# Mutating a minibinder against MsrA

Our target was peptide methionine sulfoxide reductase MsrA from Thermoplasmata.

Target sequence: MRTAEEGSLKEIYLAGGCFWGVQKAMSLLDGVVETECGYANGDPHLTPDYLLVCSGKYGYAETVKVIYDPNKADLYKILKAFFMIIDPTKLNRQGNDVGIQYRTGVYWTDDDSGKAVIDILSKLSERFDEFYTEALPLDNFTVAEEYHQKYLDRNPRGYCHISPMVMDEIGKI

Starting binder: QPTKRERRQRKAIRRLERMVAEQGLNLREKQMALAFRRAVEAADRTDDDDELDRLLEEILREV

This is the structural model for those sequences.
């Protein structure tokens, strides 16, 4: 049952490697209303599909669109959870998933979100010698094929680069 | 509303997912994506459930 009808929902776009695991993790957060797997911030002249993105030639990142109710979860909570499931010190990979489509990033569609993302990530980056997670506006987003959506809900033992221990911790936030 | 063709394709996807689970396979994203694409193509070739299952078994042997 939805209670977010009385307030404006917010959105943030999270590239964290294979989007099956990222979508699952974000869906566990109280306050997250909806999630979608897609392809973001690649060549704006194309309409990507999985195979085009997998080529690595056109700059798309596997990305999860997150719609959230700001009365139940703020952006800080969402980004805290996100950085529990990604390694920001890895360039163009997460776990065993290697390629530009598996790079990490936080992409925004409004100025207030962008200011918050920049502030949070600049402070977080001080804790690392290398920090590759992008902080950029969303330039484009194409929804991924239906069979990618909610994959780990339908296939709970399916491939996931996120450890079960971390996934359990996400569910407790 | 999904068409008859789209319903058959969705059925094929779900049957493939069930086979993966029953066989204990832990396929990576690219393997599953290619298998899904081939399952959609199989659904376009046949309305016969037994032939569909045979085609899906072939797909999983090739991943």

Every structure and binding change here was computed by a predictive model, not measured.

## 1. F36S

We began in the binder's second helix, where F36 rested against target Y147 and Y151. Mutating it to serine made predicted binding far weaker. The mutant could not be placed with confidence, plausibly because a small polar side chain could not cover two aromatic rings.

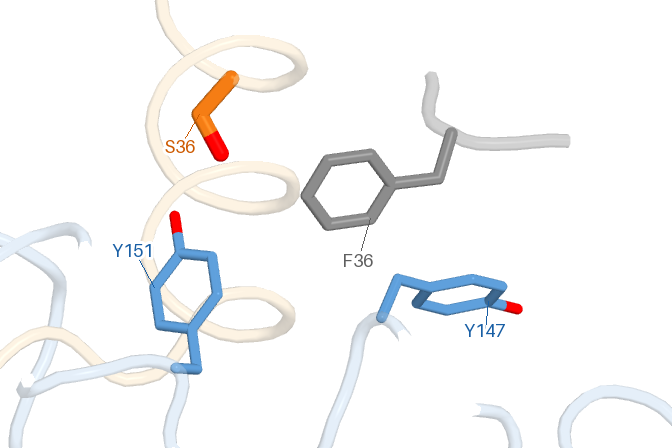
F36S overlaid on the parent's pose, with the old side chain gray, the new one orange, and target Y147 and Y151 blue. Each close-up shows one of several predicted models, with close polar atoms joined by dashes; the text follows the consensus of the predictions, so the two can differ.

## 2. F36L

What about leucine against the same two target tyrosines? This too was heavily disfavored by the calculation. No reliable pose emerged, suggesting that hydrophobicity alone was insufficient and that shape or reach mattered.

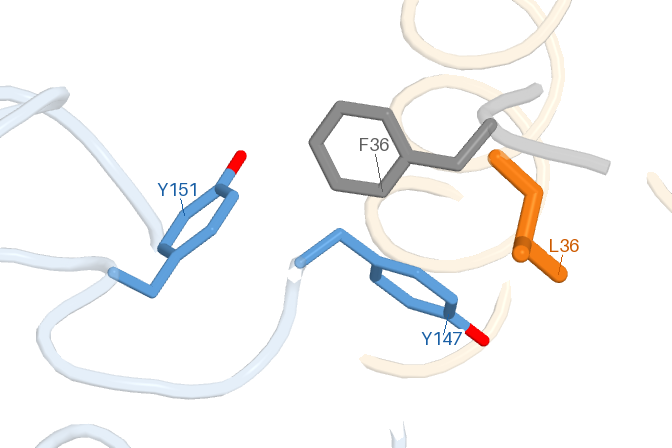
F36L beside target Y147 and Y151.

## 3. R37E

Next door, binder R37 leaned on target L51, and glutamate reversed its charge. The result was a large predicted gain, and this mutant became the parent. E37 packed against target Y147 and hydrogen-bonded to it, which may have outweighed its closeness to the target's negatively charged E145.

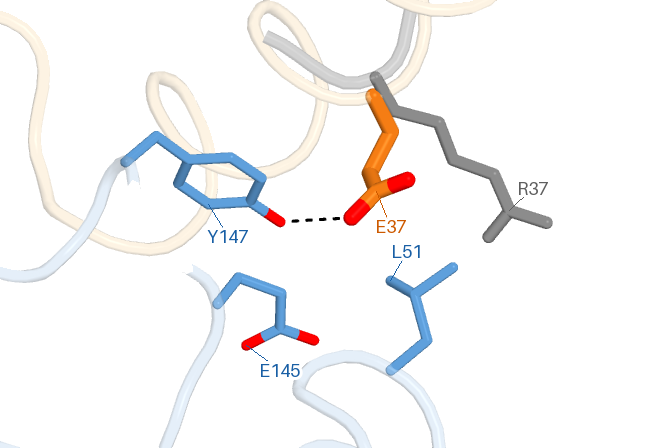
R37E with target L51, E145 and Y147.

## 4. A33M

Binder A33, in the second helix, sat against target Y50. With methionine there, the modelled interaction got much weaker. The complex had no dependable arrangement, perhaps because the longer side chain lacked room.

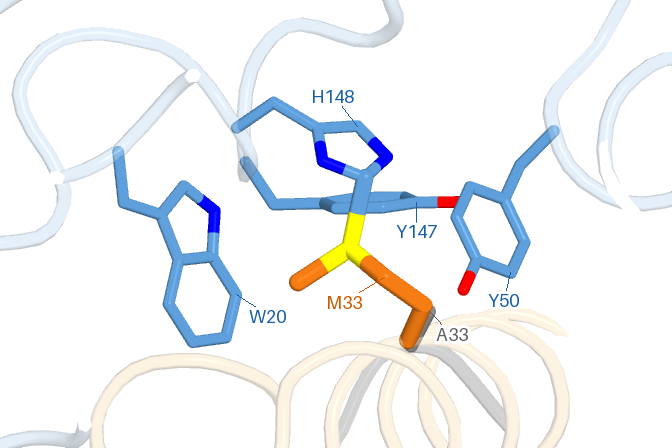
A33M among target W20, Y50, Y147 and H148.

## 5. E17R

Over in the first helix, binder E17 formed a salt bridge with target R154 and both touched and hydrogen-bonded to target N155. Arginine in its place brought a large predicted loss. The pose became uncertain, and setting one positive charge against another was a likely cause.

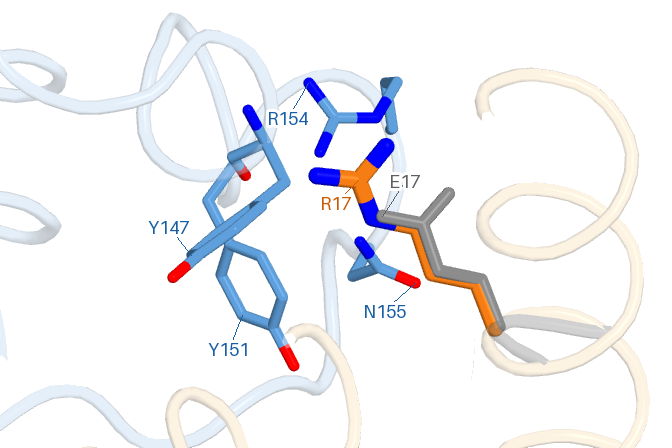
E17R overlaid on the parent's pose, near target Y147, Y151, R154 and N155.

## 6. E29K

In the second helix, binder E29 nestled against target C18, W20 and Y50 and hydrogen-bonded to Y50 and Y102, while lying near the target's like-charged E62. Would lysine suit that spot? Predicted binding was far weaker.

K29 did form a salt bridge with target E62, and it touched C18, W20 and Y159. But both tyrosine hydrogen bonds vanished, the binder's N26 lost its bond to the target Y159 backbone, and its R28 let go of target N96. One favorable charge pair apparently could not repay those losses.

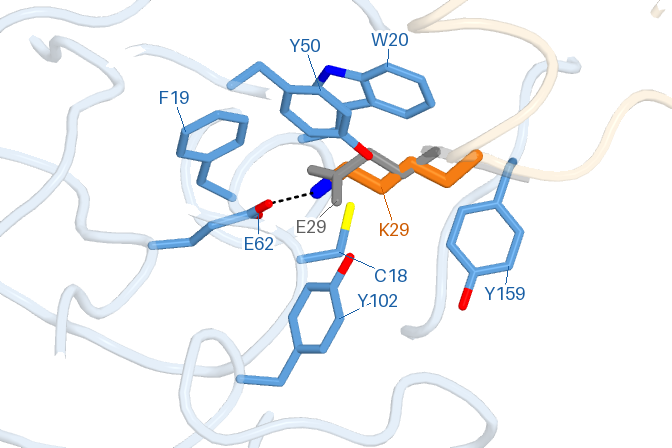
E29K amid target C18, W20, Y50, E62, Y102 and Y159.

## 7. R10Y

Binder R10, in the first helix, made a salt bridge with target E146. The tyrosine mutant was expected to be a much weaker binder. It found no convincing placement, consistent with that charge pair helping to anchor the helix.

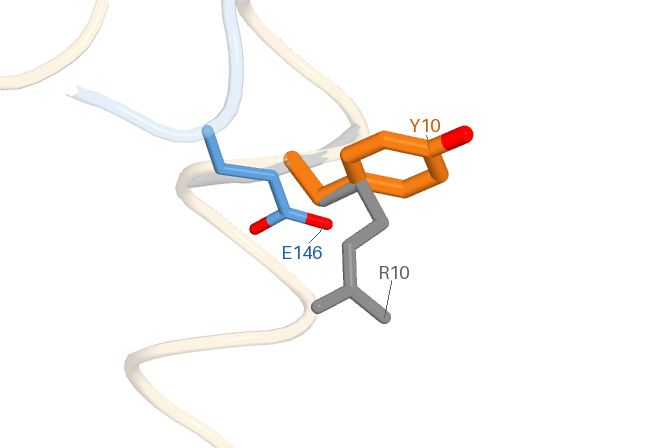
R10Y overlaid on the parent's pose, beside target E146.

## 8. L27E

In the binder's loop, L27 only grazed target W20 and Y159. Changing it to glutamate weakened the modelled interaction sharply and left the pose unresolved. Such faint contacts did not explain the loss, though leucine may have supported the loop's own shape.

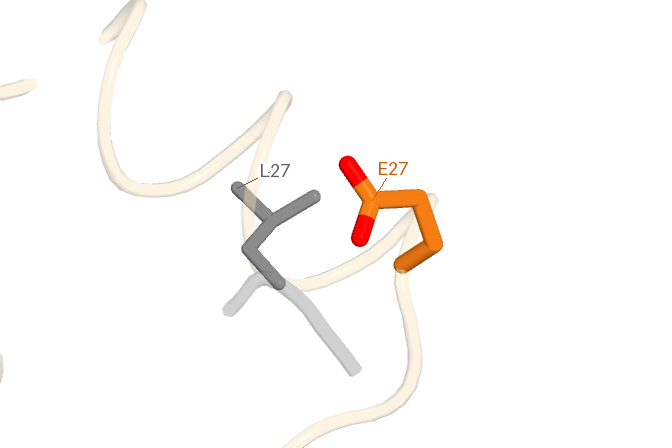
L27E overlaid on the parent's pose, with no target residue close enough to draw.

## 9. F36M

We returned to binder F36, against target Y147 and Y151, this time with methionine. Predicted binding was stronger, and the mutation joined R37E in the parent.

M36 kept both tyrosine contacts. Elsewhere, binder R10 gained packing against target E146, while hydrogen bonds from binder N26 to the target Y159 backbone and from the binder K30 backbone to target Y50 disappeared. A flexible, unbranched chain may have fitted where leucine could not, although leucine had been tried with a different neighbor at position 37.

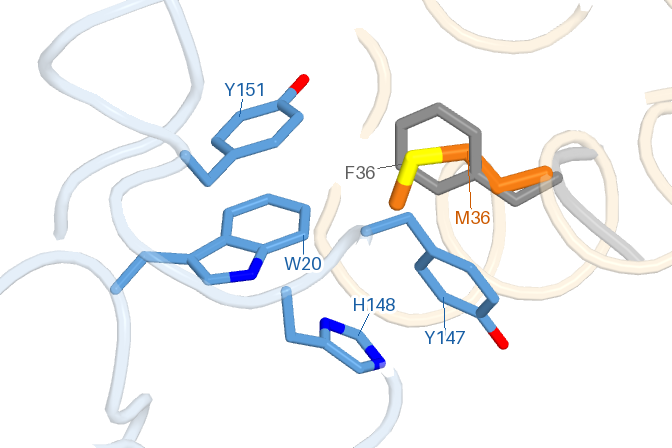
F36M with target W20, Y147, H148 and Y151.

## 10. A33P

Proline then replaced binder A33, the small residue against target Y50. The calculation strongly disfavored it and gave no trustworthy pose. Proline lacks the backbone hydrogen that a helix uses for bonding, so it probably distorted this stretch.

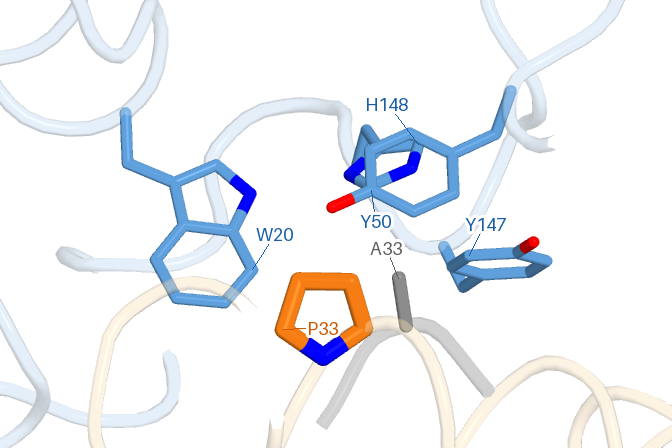
A33P near target W20, Y50, Y147 and H148.

## 11. R14V

Binder R14, in the first helix, lay against target R154, with the two positive charges close together. Valine there produced a predicted loss. It made no lasting target contact, so arginine's packing may have been worth more than the repulsion cost.

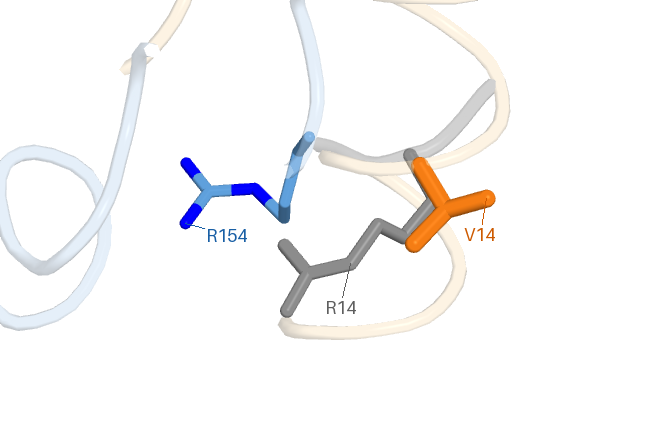
R14V opposite target R154.

## 12. E17Q

Glutamine offered a similar shape without the charge at binder E17, the partner of target R154 and N155. The modelled interaction got far weaker, with no settled pose. Since glutamine can still hydrogen-bond, this pointed to the salt bridge as the important feature.

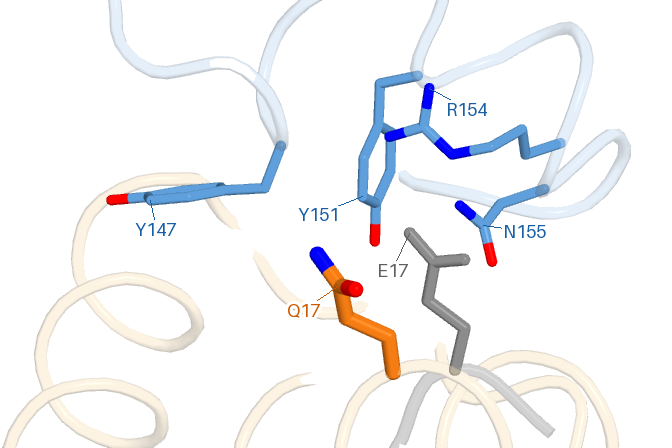
E17Q with target Y147, Y151, R154 and N155.

## 13. E17L

Could leucine stand in for binder E17 against target R154 and N155? The predicted loss was again large, and the binder's position was uncertain. Nonpolar packing presumably could replace neither the charge pair nor the hydrogen bond.

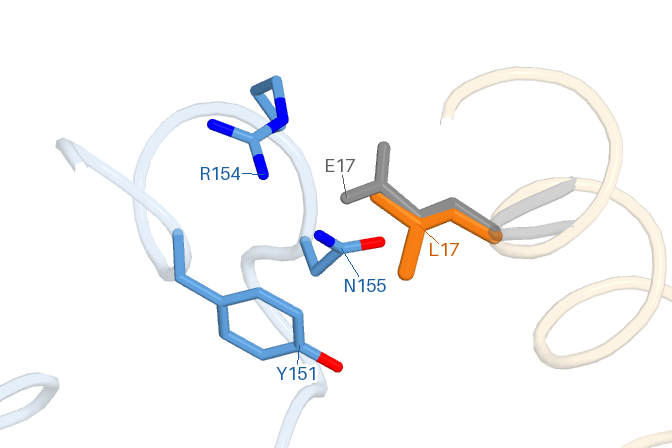
E17L overlaid on the parent's pose, near target Y151, R154 and N155.

## 14. R28W

In this parent, the binder's loop residue R28 rested on target Y159. Swapping in tryptophan made predicted binding much weaker. W28 merely brushed target N96 and Y159, and binder E29 lost its hydrogen bond to target Y50. The bulky ring may have shifted the loop and its neighbor.

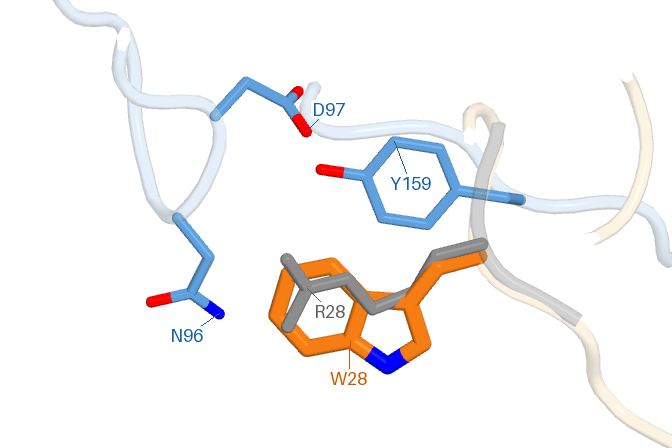
R28W beside target N96, D97 and Y159.

## 15. R28N and E37R

Here two binder mutations came together. Asparagine replaced R28, which touched target Y159, and arginine returned in place of E37, which hydrogen-bonded to target Y147 near E145. The pair was favored by the calculation and was carried into the new parent.

N28 kept the contact with target Y159, while R37 regained target L51 and made a salt bridge with target D49. Trading a repulsion for an attraction may have helped, but neither mutation could be credited alone, especially as glutamate had earlier been strongly favored at position 37.

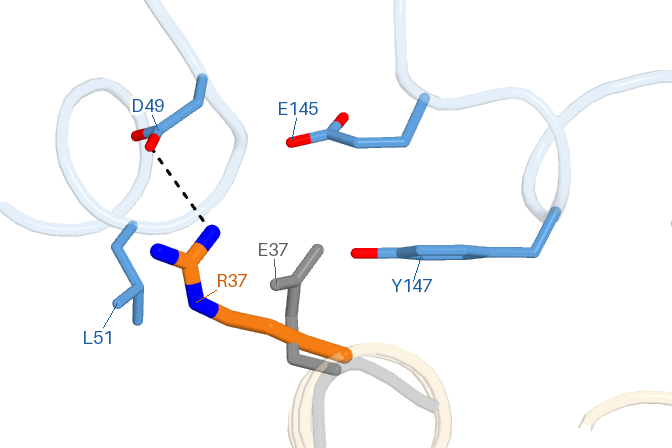
E37R with target D49, L51, E145 and Y147.

## 16. E17A and E29D

This mutant changed two binder glutamates. E17, paired with target R154 and N155, became alanine. E29, which touched target C18, W20, Y50 and Y159 and hydrogen-bonded to Y50 and Y102, became aspartate. Together they brought a large predicted loss and no credible pose. Alanine removed a charge, and aspartate may have been too short to reach the tyrosines, but their effects could not be separated.

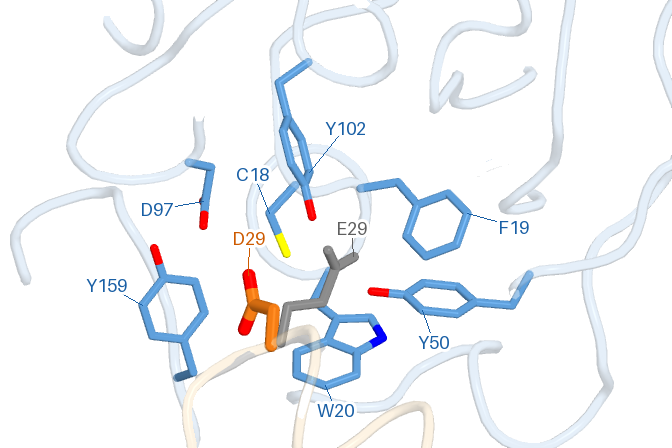
E29D overlaid on the parent's pose, among target C18, W20, Y50, Y102 and Y159.

## 17. K30L

Binder K30, in the second helix, lay against target C54. With leucine there, the design was expected to be a far weaker binder. L30 hardly reached target Y50 and C54, suggesting that lysine's longer chain spanned the gap better.

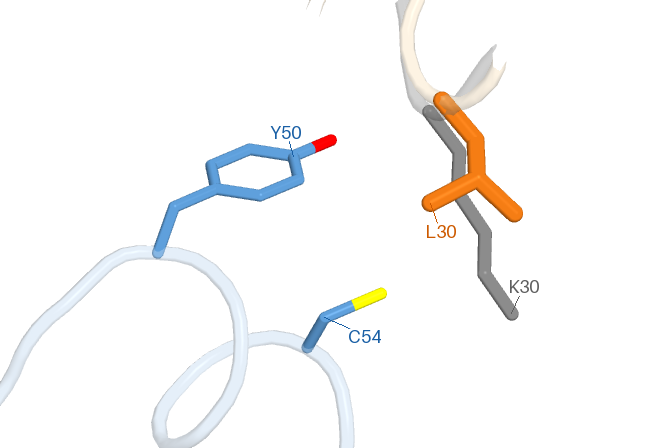
K30L near target Y50 and C54.

## The best design and its lessons

Mutant 15 was the best overall, with a confidently modelled interface and far stronger predicted binding than the starting binder. Because position 37 had reverted, it differed from the start only by R28N and F36M.

Final binder: QPTKRERRQRKAIRRLERMVAEQGLNLNEKQMALAMRRAVEAADRTDDDDELDRLLEEILREV

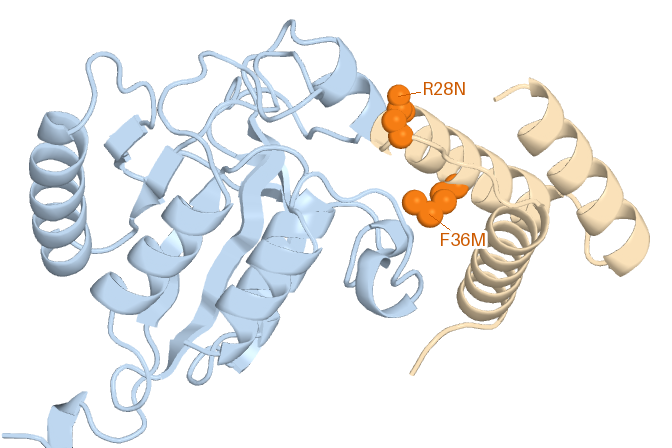
The final complex, with the target pale blue, the binder pale orange, and the changed side chains N28 and M36 as orange spheres.

So what did this target want? The predictions favored closely fitted nonpolar side chains against its aromatic surface of W20, Y50, Y147 and Y151. The binder supplied a small alanine at 33 and a flexible methionine at 36, along with I13, M32 and V40, which were never varied.

Around that surface, they favored binder R10 paired with target E146, binder E17 with target R154 and N155, and binder E29 hydrogen-bonded to target Y50 and Y102. Long side chains suited binder positions 14 and 30, and leucine suited 27. The preference at 37 appeared to depend on context, with arginine favored in combination with N28.

The calculation disfavored removing those charged anchors, putting methionine or proline at 33, using serine or leucine at 36, and introducing glutamate at 27 or tryptophan at 28. It also argued against replacing a residue merely because a like charge sat nearby, since at binder positions 14 and 29 the existing contacts seemed to matter more.